# Substitutions in a minibinder directed at a LexA repressor DNA-binding domain-containing protein

An exposed strand beside a charged helix poses a mixed chemical problem. A binder must satisfy backbone hydrogen-bonding groups, cover nonpolar side chains and accommodate acids and bases that lie close together. The target here, a LexA repressor DNA-binding domain-containing protein from Lachnospiraceae, presented such a site to a 74-residue minibinder. All structures and binding effects described here came from computation, not measurement.

Target sequence, possibly a single domain of the protein: MTERDYETYKFIIDYIKENGHSPSYKEIANGIGVRAVSTVAERVHKLENMGKIKTKMDIPRTISVVGYKYMKVRE

Starting binder sequence: QRSRLAPYRSEEAIDFLVDNGRSAMKGGGILVPEGLTEEEIKEFFDLIKKAARKHGFKVDDKKFEKYIKEYMNQ

The two are predicted to dock like this:
């Protein structure tokens, strides 16, 4: 995993923890400092091929982190 | 034989565990590894509690009991 791949992966994890849902590609672009959504799509594709995330292309906010469950319990 | 929690016992995991602990303290969500036994999920939460204490805060044990119940019911 390259440094750029890890940066994208960590942003996705942190976003999900903070917000309770996955980021859009535009939000990833803003978070990692790239202008083009196509760059984000390329990095997301690499992470999926590495087995780190899963996504449904063309459907916003469908990124999930492989190997983890997001859990929130009511008080 | 092999513990699935070995990566979470290292110093590299402290930030991940602390972030989970802070989110749980605020009533937010956490990321928990899939496929843990009941014993392993209890250990995972013990690691979070330990990391939280090292960083000056405490998460209510009742919240961890709720997470364990939810995890085992899925």
């Amino acid at each position: 995993m390259t440094e750029r791949d890890y940066e994208t992966y960590k942003f996705i994890i942190d976003y999900i923890k903070e917000n309770g849902h996955s980021p859009s590609y535009k939000e990833i672009a803003n978070g990692i400092g790239v202008r083009a959504v196509s760059t984000v799509a390329e990095r997301v594709h690499k992470l999926e091929n590495m087995g780190k995330i899963k996504t449904k292309m063309d459907i916003p906010r469908t990124i999930s982190v492989v190997g983890y469950k997001y859990m929130k319990v009511r008080e | 034989q092999r513990s699935r929690l070995a990566p979470y016992r290292s110093e590299e995991a402290i930030d991940f565990l602390v972030d989970n602990g802070r989110s749980a303290m605020k009533g937010g969500g956490i990321l928990v590894p899939e496929g843990l036994t009941e014993e392993e999920i209890k250990e995972f939460f013990d690691l979070i509690k330990k990391a939280a204490r090292k960083h000056g805060f405490k998460v209510d044990d009742k919240k961890f009991e709720k997470y364990i119940k939810e995890y085992m019911n899925q």

In the starting model, binder residues 30–34 ran alongside target residues 67–71. Binder helix 2 faced the target helix bearing D14 and K17, and binder helix 4 covered target K69, M71 and V73. A script chose the substitutions and applied them to the incumbent, the best binder up to that point. They were carried forward only when a design replaced the incumbent.

## L31R/E34D

In the starting binder, strand residue L31 rested against target K17, Y68 and Y70. Loop residue E34 paired its backbone with target G67 and also touched Y68 and K69. Predicted binding strength for the L31R/E34D variant was far lower than for the incumbent. No reliable binding geometry emerged. Placing arginine between a lysine and aromatic rings was a plausible cause, although the shorter acid at position 34 may have contributed.

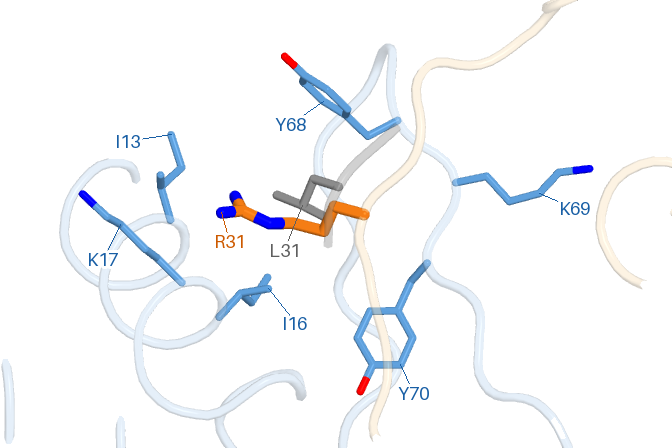
L31R near target I13, K17, Y68 and Y70, with the old side chain in gray, the new one in orange and target residues in blue. Dashes in these pictures mark polar contacts in a single prediction; the text goes by what most predictions agree on, which may be fewer bonds.

## I30F/P33L

On the binder strand, I30 made a backbone hydrogen bond with target M71, and P33 lay against target Y68. Under I30F/P33L, binding to the target was predicted to be worse. The variant could not be placed with confidence. Either the bulky ring or the loss of proline's backbone constraint might have disturbed strand pairing.

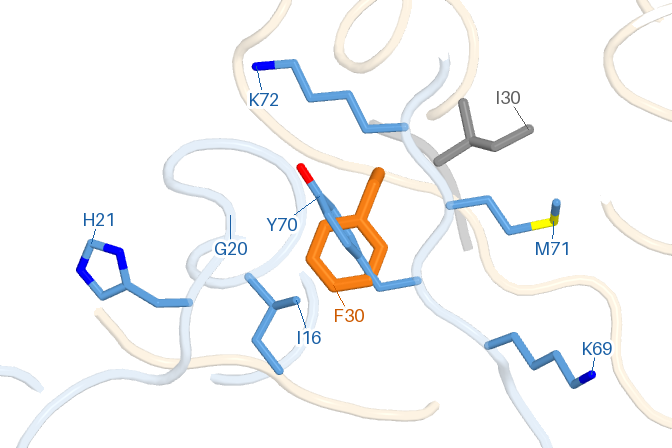
I30F, with the variant laid onto the earlier design's pose, near target Y70, M71 and K72.

## L31M/Q74W

Binder L31 contacted target K17, Y68 and Y70, while the binder's terminal Q74 hydrogen-bonded to target K69. Carrying L31M/Q74W, the binder was essentially unchanged in predicted binding, and the starting design remained the incumbent. M31 kept the leucine's partners and reached target V65, and W74 replaced the hydrogen bond with packing against K69. Position 31 thus appeared to accept another nonpolar side chain of similar size.

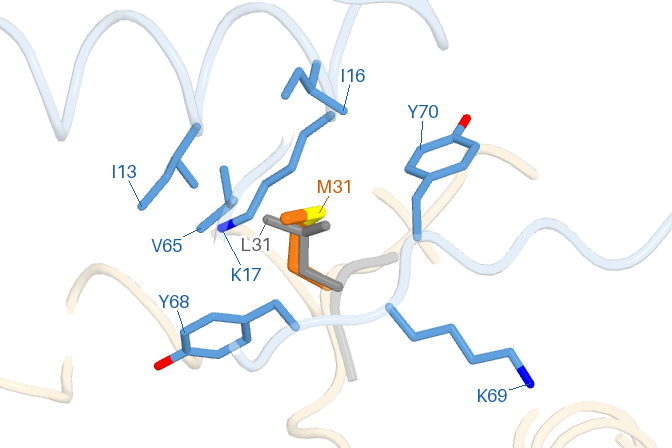
L31M among target I13, K17, V65, Y68 and Y70.

## P7K/I30M

Binder P7, in helix 1, had no persistent target contact, and I30 engaged target M71 through its backbone. Under P7K/I30M, the computed affinity moved upward, and this design became the incumbent.

M30 kept the backbone bond, while K7 only grazed target Y68. In helix 2, binder F16 shifted from target K17 to I13, binder D19 gained a salt bridge with target K10, and binder N20 gained a hydrogen bond to target K17. The benefit may therefore have been indirect, arising from how that helix was seated.

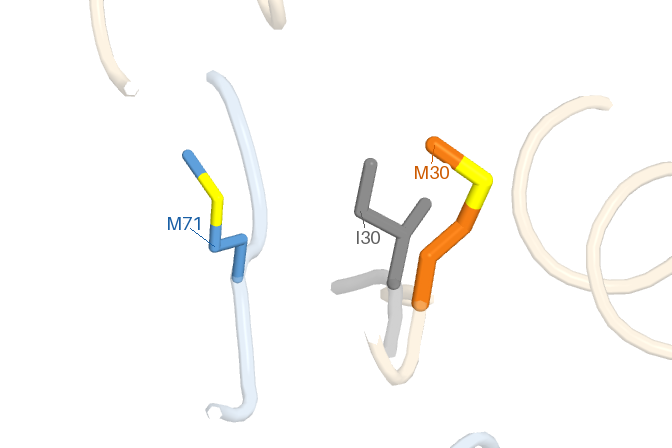
I30M beside target M71.

## Y8F

Binder Y8, in helix 1, lay against target Y68 and hydrogen-bonded to it. The binder with Y8F roughly matched the incumbent in predicted binding and was not retained. Phenylalanine preserved the packing without the hydrogen bond, suggesting that the hydroxyl contributed little.

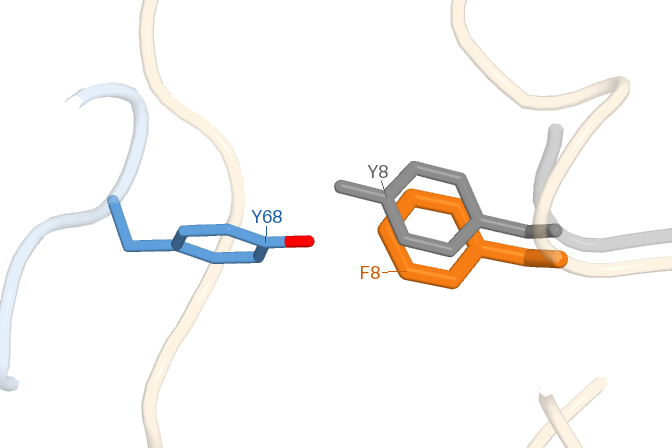
Y8F beside target Y68.

## G29I/Y67L

Binder loop residue G29 shared a backbone hydrogen bond with target K17. Binder Y67, in helix 4, covered target M71, K72 and V73 and bonded to the M71 backbone. Modelled binding strength for the G29I/Y67L variant seemed level with that of the incumbent, which was kept. I29 added contacts with target G20 and Y70, whereas L67 touched only M71. Gains around the loop may have offset the smaller side chain on the helix.

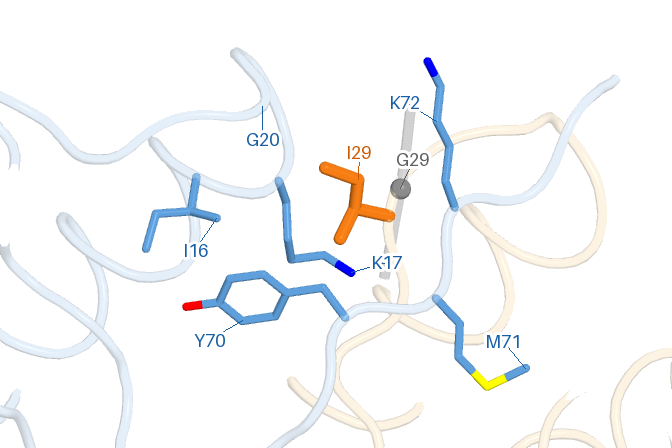
G29I near target K17, G20 and Y70.

## L31E/Y67I/E70D/Q74E

Binder L31 sat among target I13, K17, Y68 and Y70. Binder Y67 and E70 both touched target M71, and binder Q74 bonded to target K69. Under L31E/Y67I/E70D/Q74E, predicted binding was far worse. No dependable model of the complex resulted. The cost of burying a carboxylate at position 31 was a likely factor, consistent with the design containing L31R, but neither design isolated that position.

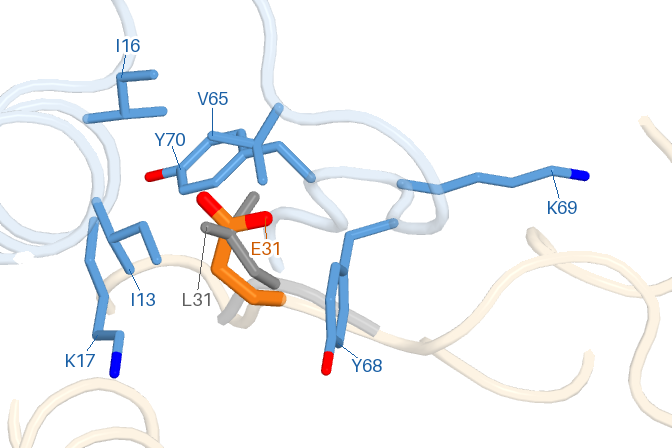
L31E among target I13, K17, V65, Y68 and Y70.

## S23D/G29I/K49I/Y67W

Binder S23, in helix 2, and G29 both hydrogen-bonded to the backbone of target K17. Binder Y67 covered target M71, K72 and V73, while K49 in binder helix 3 had no lasting contact. Carrying S23D/G29I/K49I/Y67W, the binder was impaired in predicted binding relative to the incumbent.

D23 formed a salt bridge with target K17, I29 touched target G20, Y70, M71 and K72, and W67 kept M71 and V73. However, the hydrogen bonds from these positions to the target backbone disappeared, which may have outweighed the new contacts.

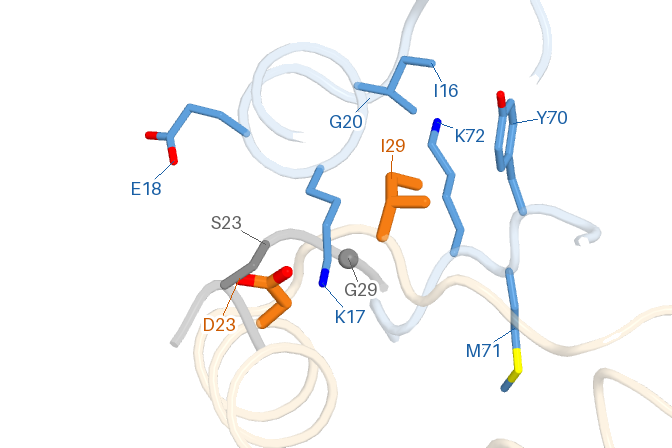
G29I and S23D near target K17, E18, G20, Y70, M71 and K72.

## G27E

Binder loop residue G27 hydrogen-bonded through its backbone to target K72. Under G27E, the computed affinity did not move appreciably, and glycine was kept. E27 made the same bond and nothing more, as expected of a contact that did not involve the side chain.

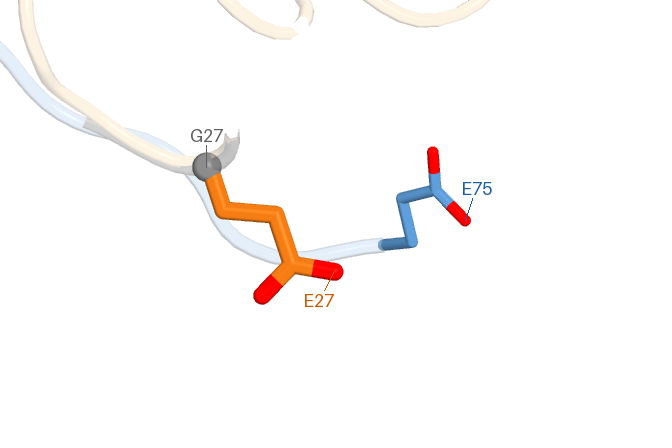
G27E shown with target E75.

## G29V/L31V/K63H/Y67M

Binder G29 bonded to target K17, and binder L31 contacted target I13, K17, Y68 and Y70. In helix 4, K63 paired with target E75 and touched V73, while Y67 covered target residues 71–73. The binder with G29V/L31V/K63H/Y67M was predicted to underperform the incumbent. V29 reached target Y70, but V31 lost target I13, H63 lost the salt bridge, and M67 only brushed target M71 and V73. Thinner contact at several positions probably contributed.

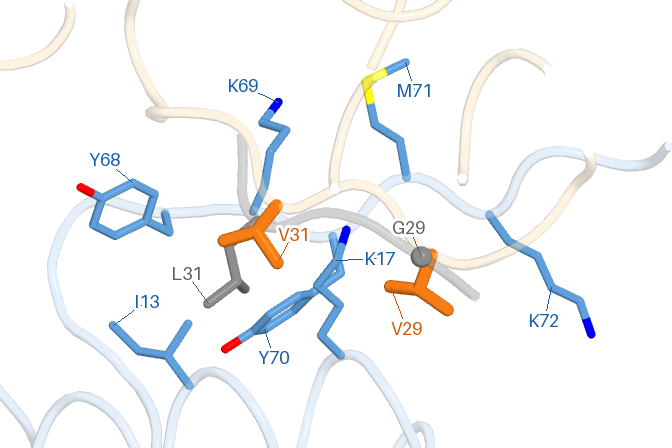
L31V and G29V near target I13, K17, Y68 and Y70.

## V32W/E70F

Binder V32 paired its backbone with target K69 and, like E70 in binder helix 4, touched target M71. Predicted binding strength for the V32W/E70F variant was far lower than for the incumbent. Both rings kept those contacts and F70 added target V73, but binder Y67 lost its bond to the M71 backbone, and binder F16 and K63 lost some packing. Crowding around the target methionine was a possible explanation.

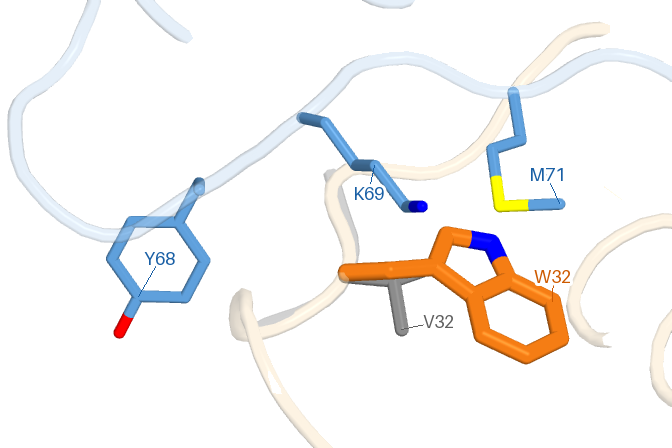
V32W beside target Y68, K69 and M71.

## D19E

Binder D19, in helix 2, formed a salt bridge with target K10 and lay near the like-charged target D14. Under D19E, binding was predicted to be better, and the design became the incumbent.

E19 gave up the salt bridge and rested against D14, so charge pairing did not explain the gain. Binder F16 and N20 both gained packing against target K17, suggesting that the longer side chain let helix 2 settle more favorably.

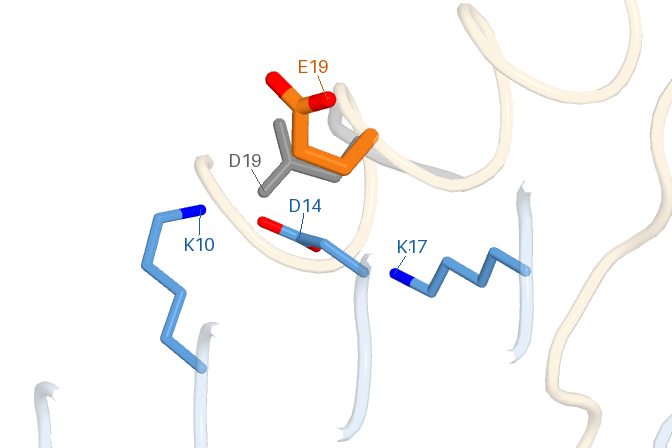
D19E near target K10, D14 and K17.

## E38K/F57L/E65D/E70I

Binder E38 in helix 3, F57 in a loop and E65 in helix 4 had no persistent target contacts, whereas E70 touched target M71. Carrying E38K/F57L/E65D/E70I, the binder was improved in predicted binding, and all four substitutions were carried forward.

Of the new residues, only I70 met the target, again at M71. Binder Y67 gained a bond to the backbone of target V73, and binder K66 lost one to that of target R74. Isoleucine plausibly suited the methionine better than an acid did, but its share of the gain was not isolated.

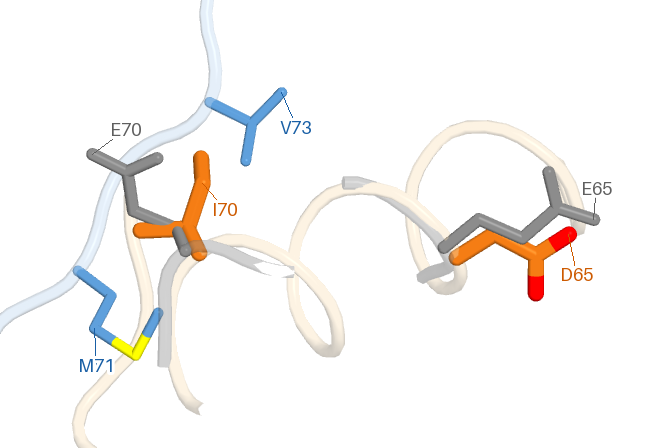
E70I and E65D shown with target M71 and V73.

## E19D/K38E

This design reversed two substitutions. Binder E19 now lay near target D14 and E18, while binder K38 had no regular target partner. Under E19D/K38E, the computed affinity moved sharply downward.

D19 regained its salt bridge with target K10, but binder D15 lost its own bridge to that lysine. Binder S23 also lost its packing on target K17, and binder G29 its bond to target Y70. The result agreed with a preference for glutamate at position 19, although K38 may have mattered in ways the contacts did not show.

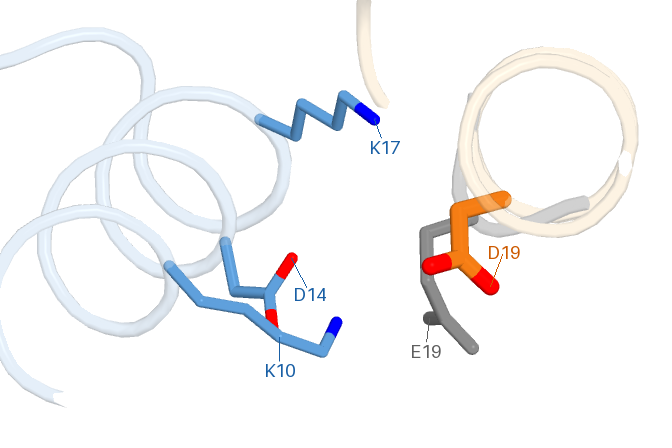
E19D near target K10, D14 and K17.

## Y8L/V32I/P33Y/K63F

Binder Y8 and P33 both contacted target Y68. Binder V32 engaged target K69 and M71, and binder K63 formed a salt bridge with target E75. The binder with Y8L/V32I/P33Y/K63F was predicted to underperform the incumbent by a wide margin. I32 and Y33 kept their predecessors' partners, but L8 and F63 made no sustained contact. Disengagement at both ends of the site was a likely factor, though the strand substitutions could not be excluded.

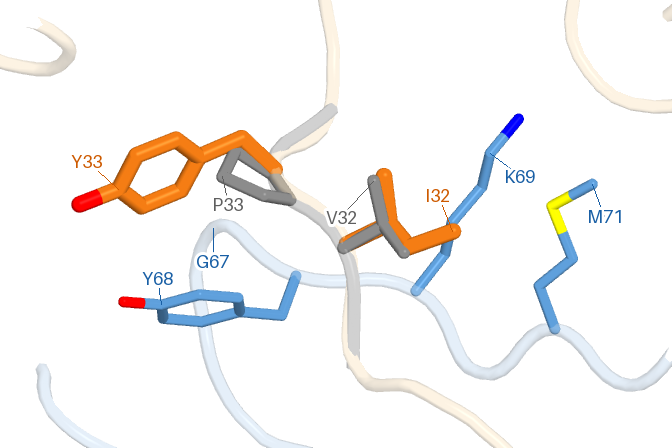
V32I and P33Y along target G67, Y68, K69 and M71.

## N20D/S23Y

Binder N20 and S23, a turn apart on helix 2, each touched target K17 and hydrogen-bonded to it, S23 at the backbone. Modelled binding strength for the N20D/S23Y variant was far lower than for the incumbent. D20 formed a salt bridge with K17, and Y23 lay across target K17 and E18 without the backbone bond. Binder D15 also lost its bridge to target K10. As in the design containing S23D, a new ion pair with K17 apparently failed to compensate for the contacts lost.

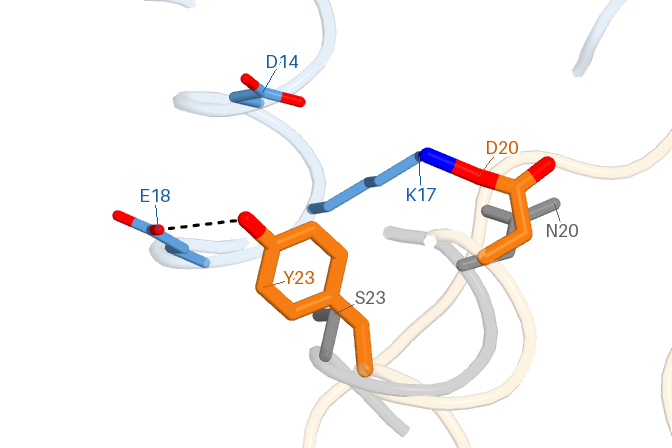
S23Y and N20D beside target D14, K17 and E18.

## Y71F

Binder Y71, in helix 4, rested on target K69 and M71. Under Y71F, predicted binding was worse. F71 retained only M71, while binder I70 lost contact with that methionine and binder Q74 lost its bond to K69. Although the hydroxyl had shown no hydrogen bond to the target, it seemed to help position the end of the helix.

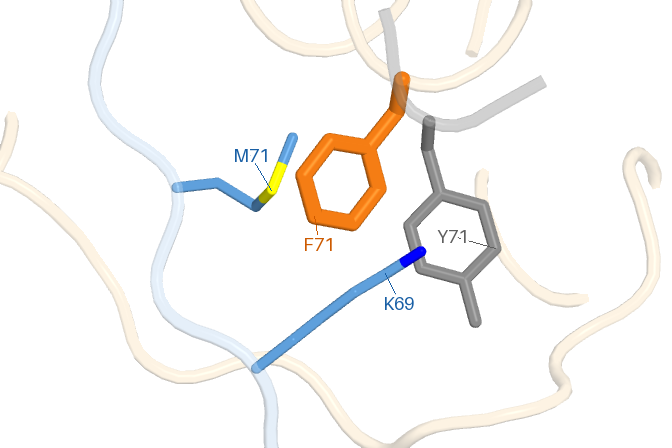
Y71F beside target K69 and M71.

## S23Y

Binder S23, which touched target K17 and bonded to its backbone, was here replaced alone. Carrying S23Y, the binder was impaired in computed binding relative to the incumbent. Tyrosine spread over target D14, K17 and E18 but lacked the backbone bond, and binder G27 and K66 lost their contacts with target K72 and V73, respectively. A small hydrogen-bond donor appeared to fit best. The larger predicted loss with N20D/S23Y suggested that N20D had added a penalty in that pairing.

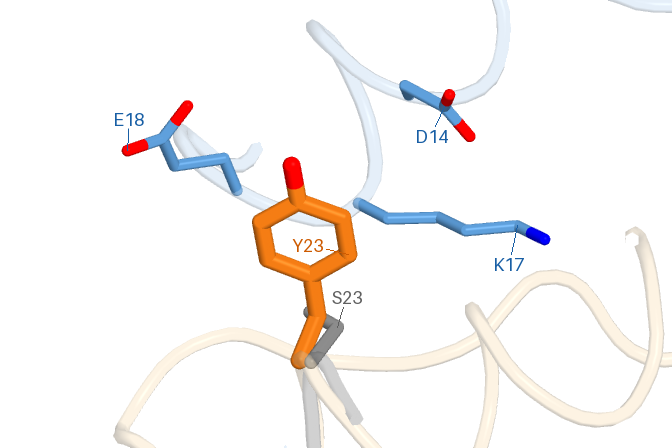
S23Y beside target D14, K17 and E18.

## M30I

Binder M30, which paired its backbone with target M71, was returned to the starting isoleucine. Under M30I, the predicted affinity moved downward, so methionine was kept. The strand bond survived and binder K26 gained a salt bridge with target E18, but binder S23 lost packing on target K17 and binder G27 lost its bond to target K72. This supported a role for M30 in the earlier P7K/I30M gain, perhaps because an unbranched side chain better accommodated the neighboring loop.

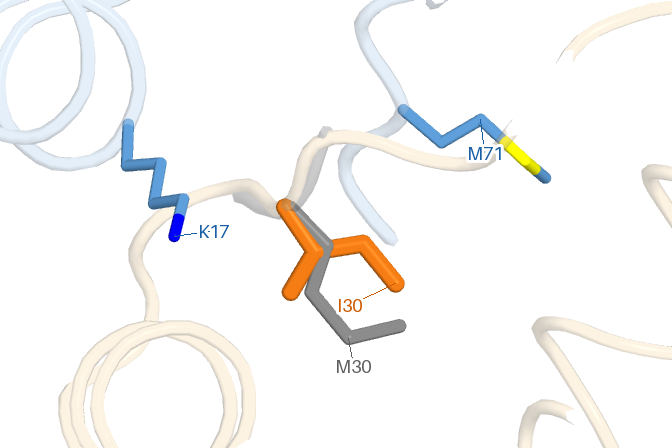
M30I near target K17 and M71.

## The final design and the preferences of the site

The best design overall carried P7K/D19E/I30M/E38K/F57L/E65D/E70I. It was predicted to bind far better than the starting binder, and its interface was modelled with confidence.

Final binder sequence: QRSRLAKYRSEEAIDFLVENGRSAMKGGGMLVPEGLTKEEIKEFFDLIKKAARKHGLKVDDKKFDKYIKIYMNQ

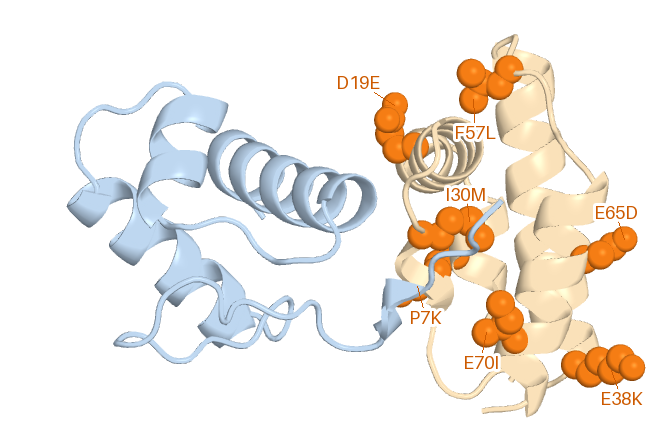
The final complex, with the target in pale blue, the binder in pale orange and side chains that differ from the start as orange spheres.

The predictions favored a binder whose positions 30, 32 and 34 paired with the backbones of target M71, K69 and G67. Methionine was preferred to isoleucine at position 30. Position 31 suited a medium-sized nonpolar side chain, leucine or apparently methionine, facing target I13, K17, V65, Y68 and Y70. The best design enclosed target M71 with binder V32, Y67, I70 and Y71, and the hydroxyl of Y71 mattered. At binder position 8, either tyrosine or phenylalanine served against target Y68. Along the target helix, the models favored glutamate over aspartate at binder position 19, with binder F16 and the small, neutral N20 and S23 gathered around target K17.

The predictions argued directly against tyrosine at binder position 23, isoleucine at 30 and phenylalanine at 71. Less certainly, because the evidence came from combined substitutions, they disfavored a charge at 31, aspartate at 20 or 23, and large rings at both 32 and 70. Overall, they favored preserving backbone hydrogen bonds and close nonpolar packing over adding salt bridges to the target's lysines.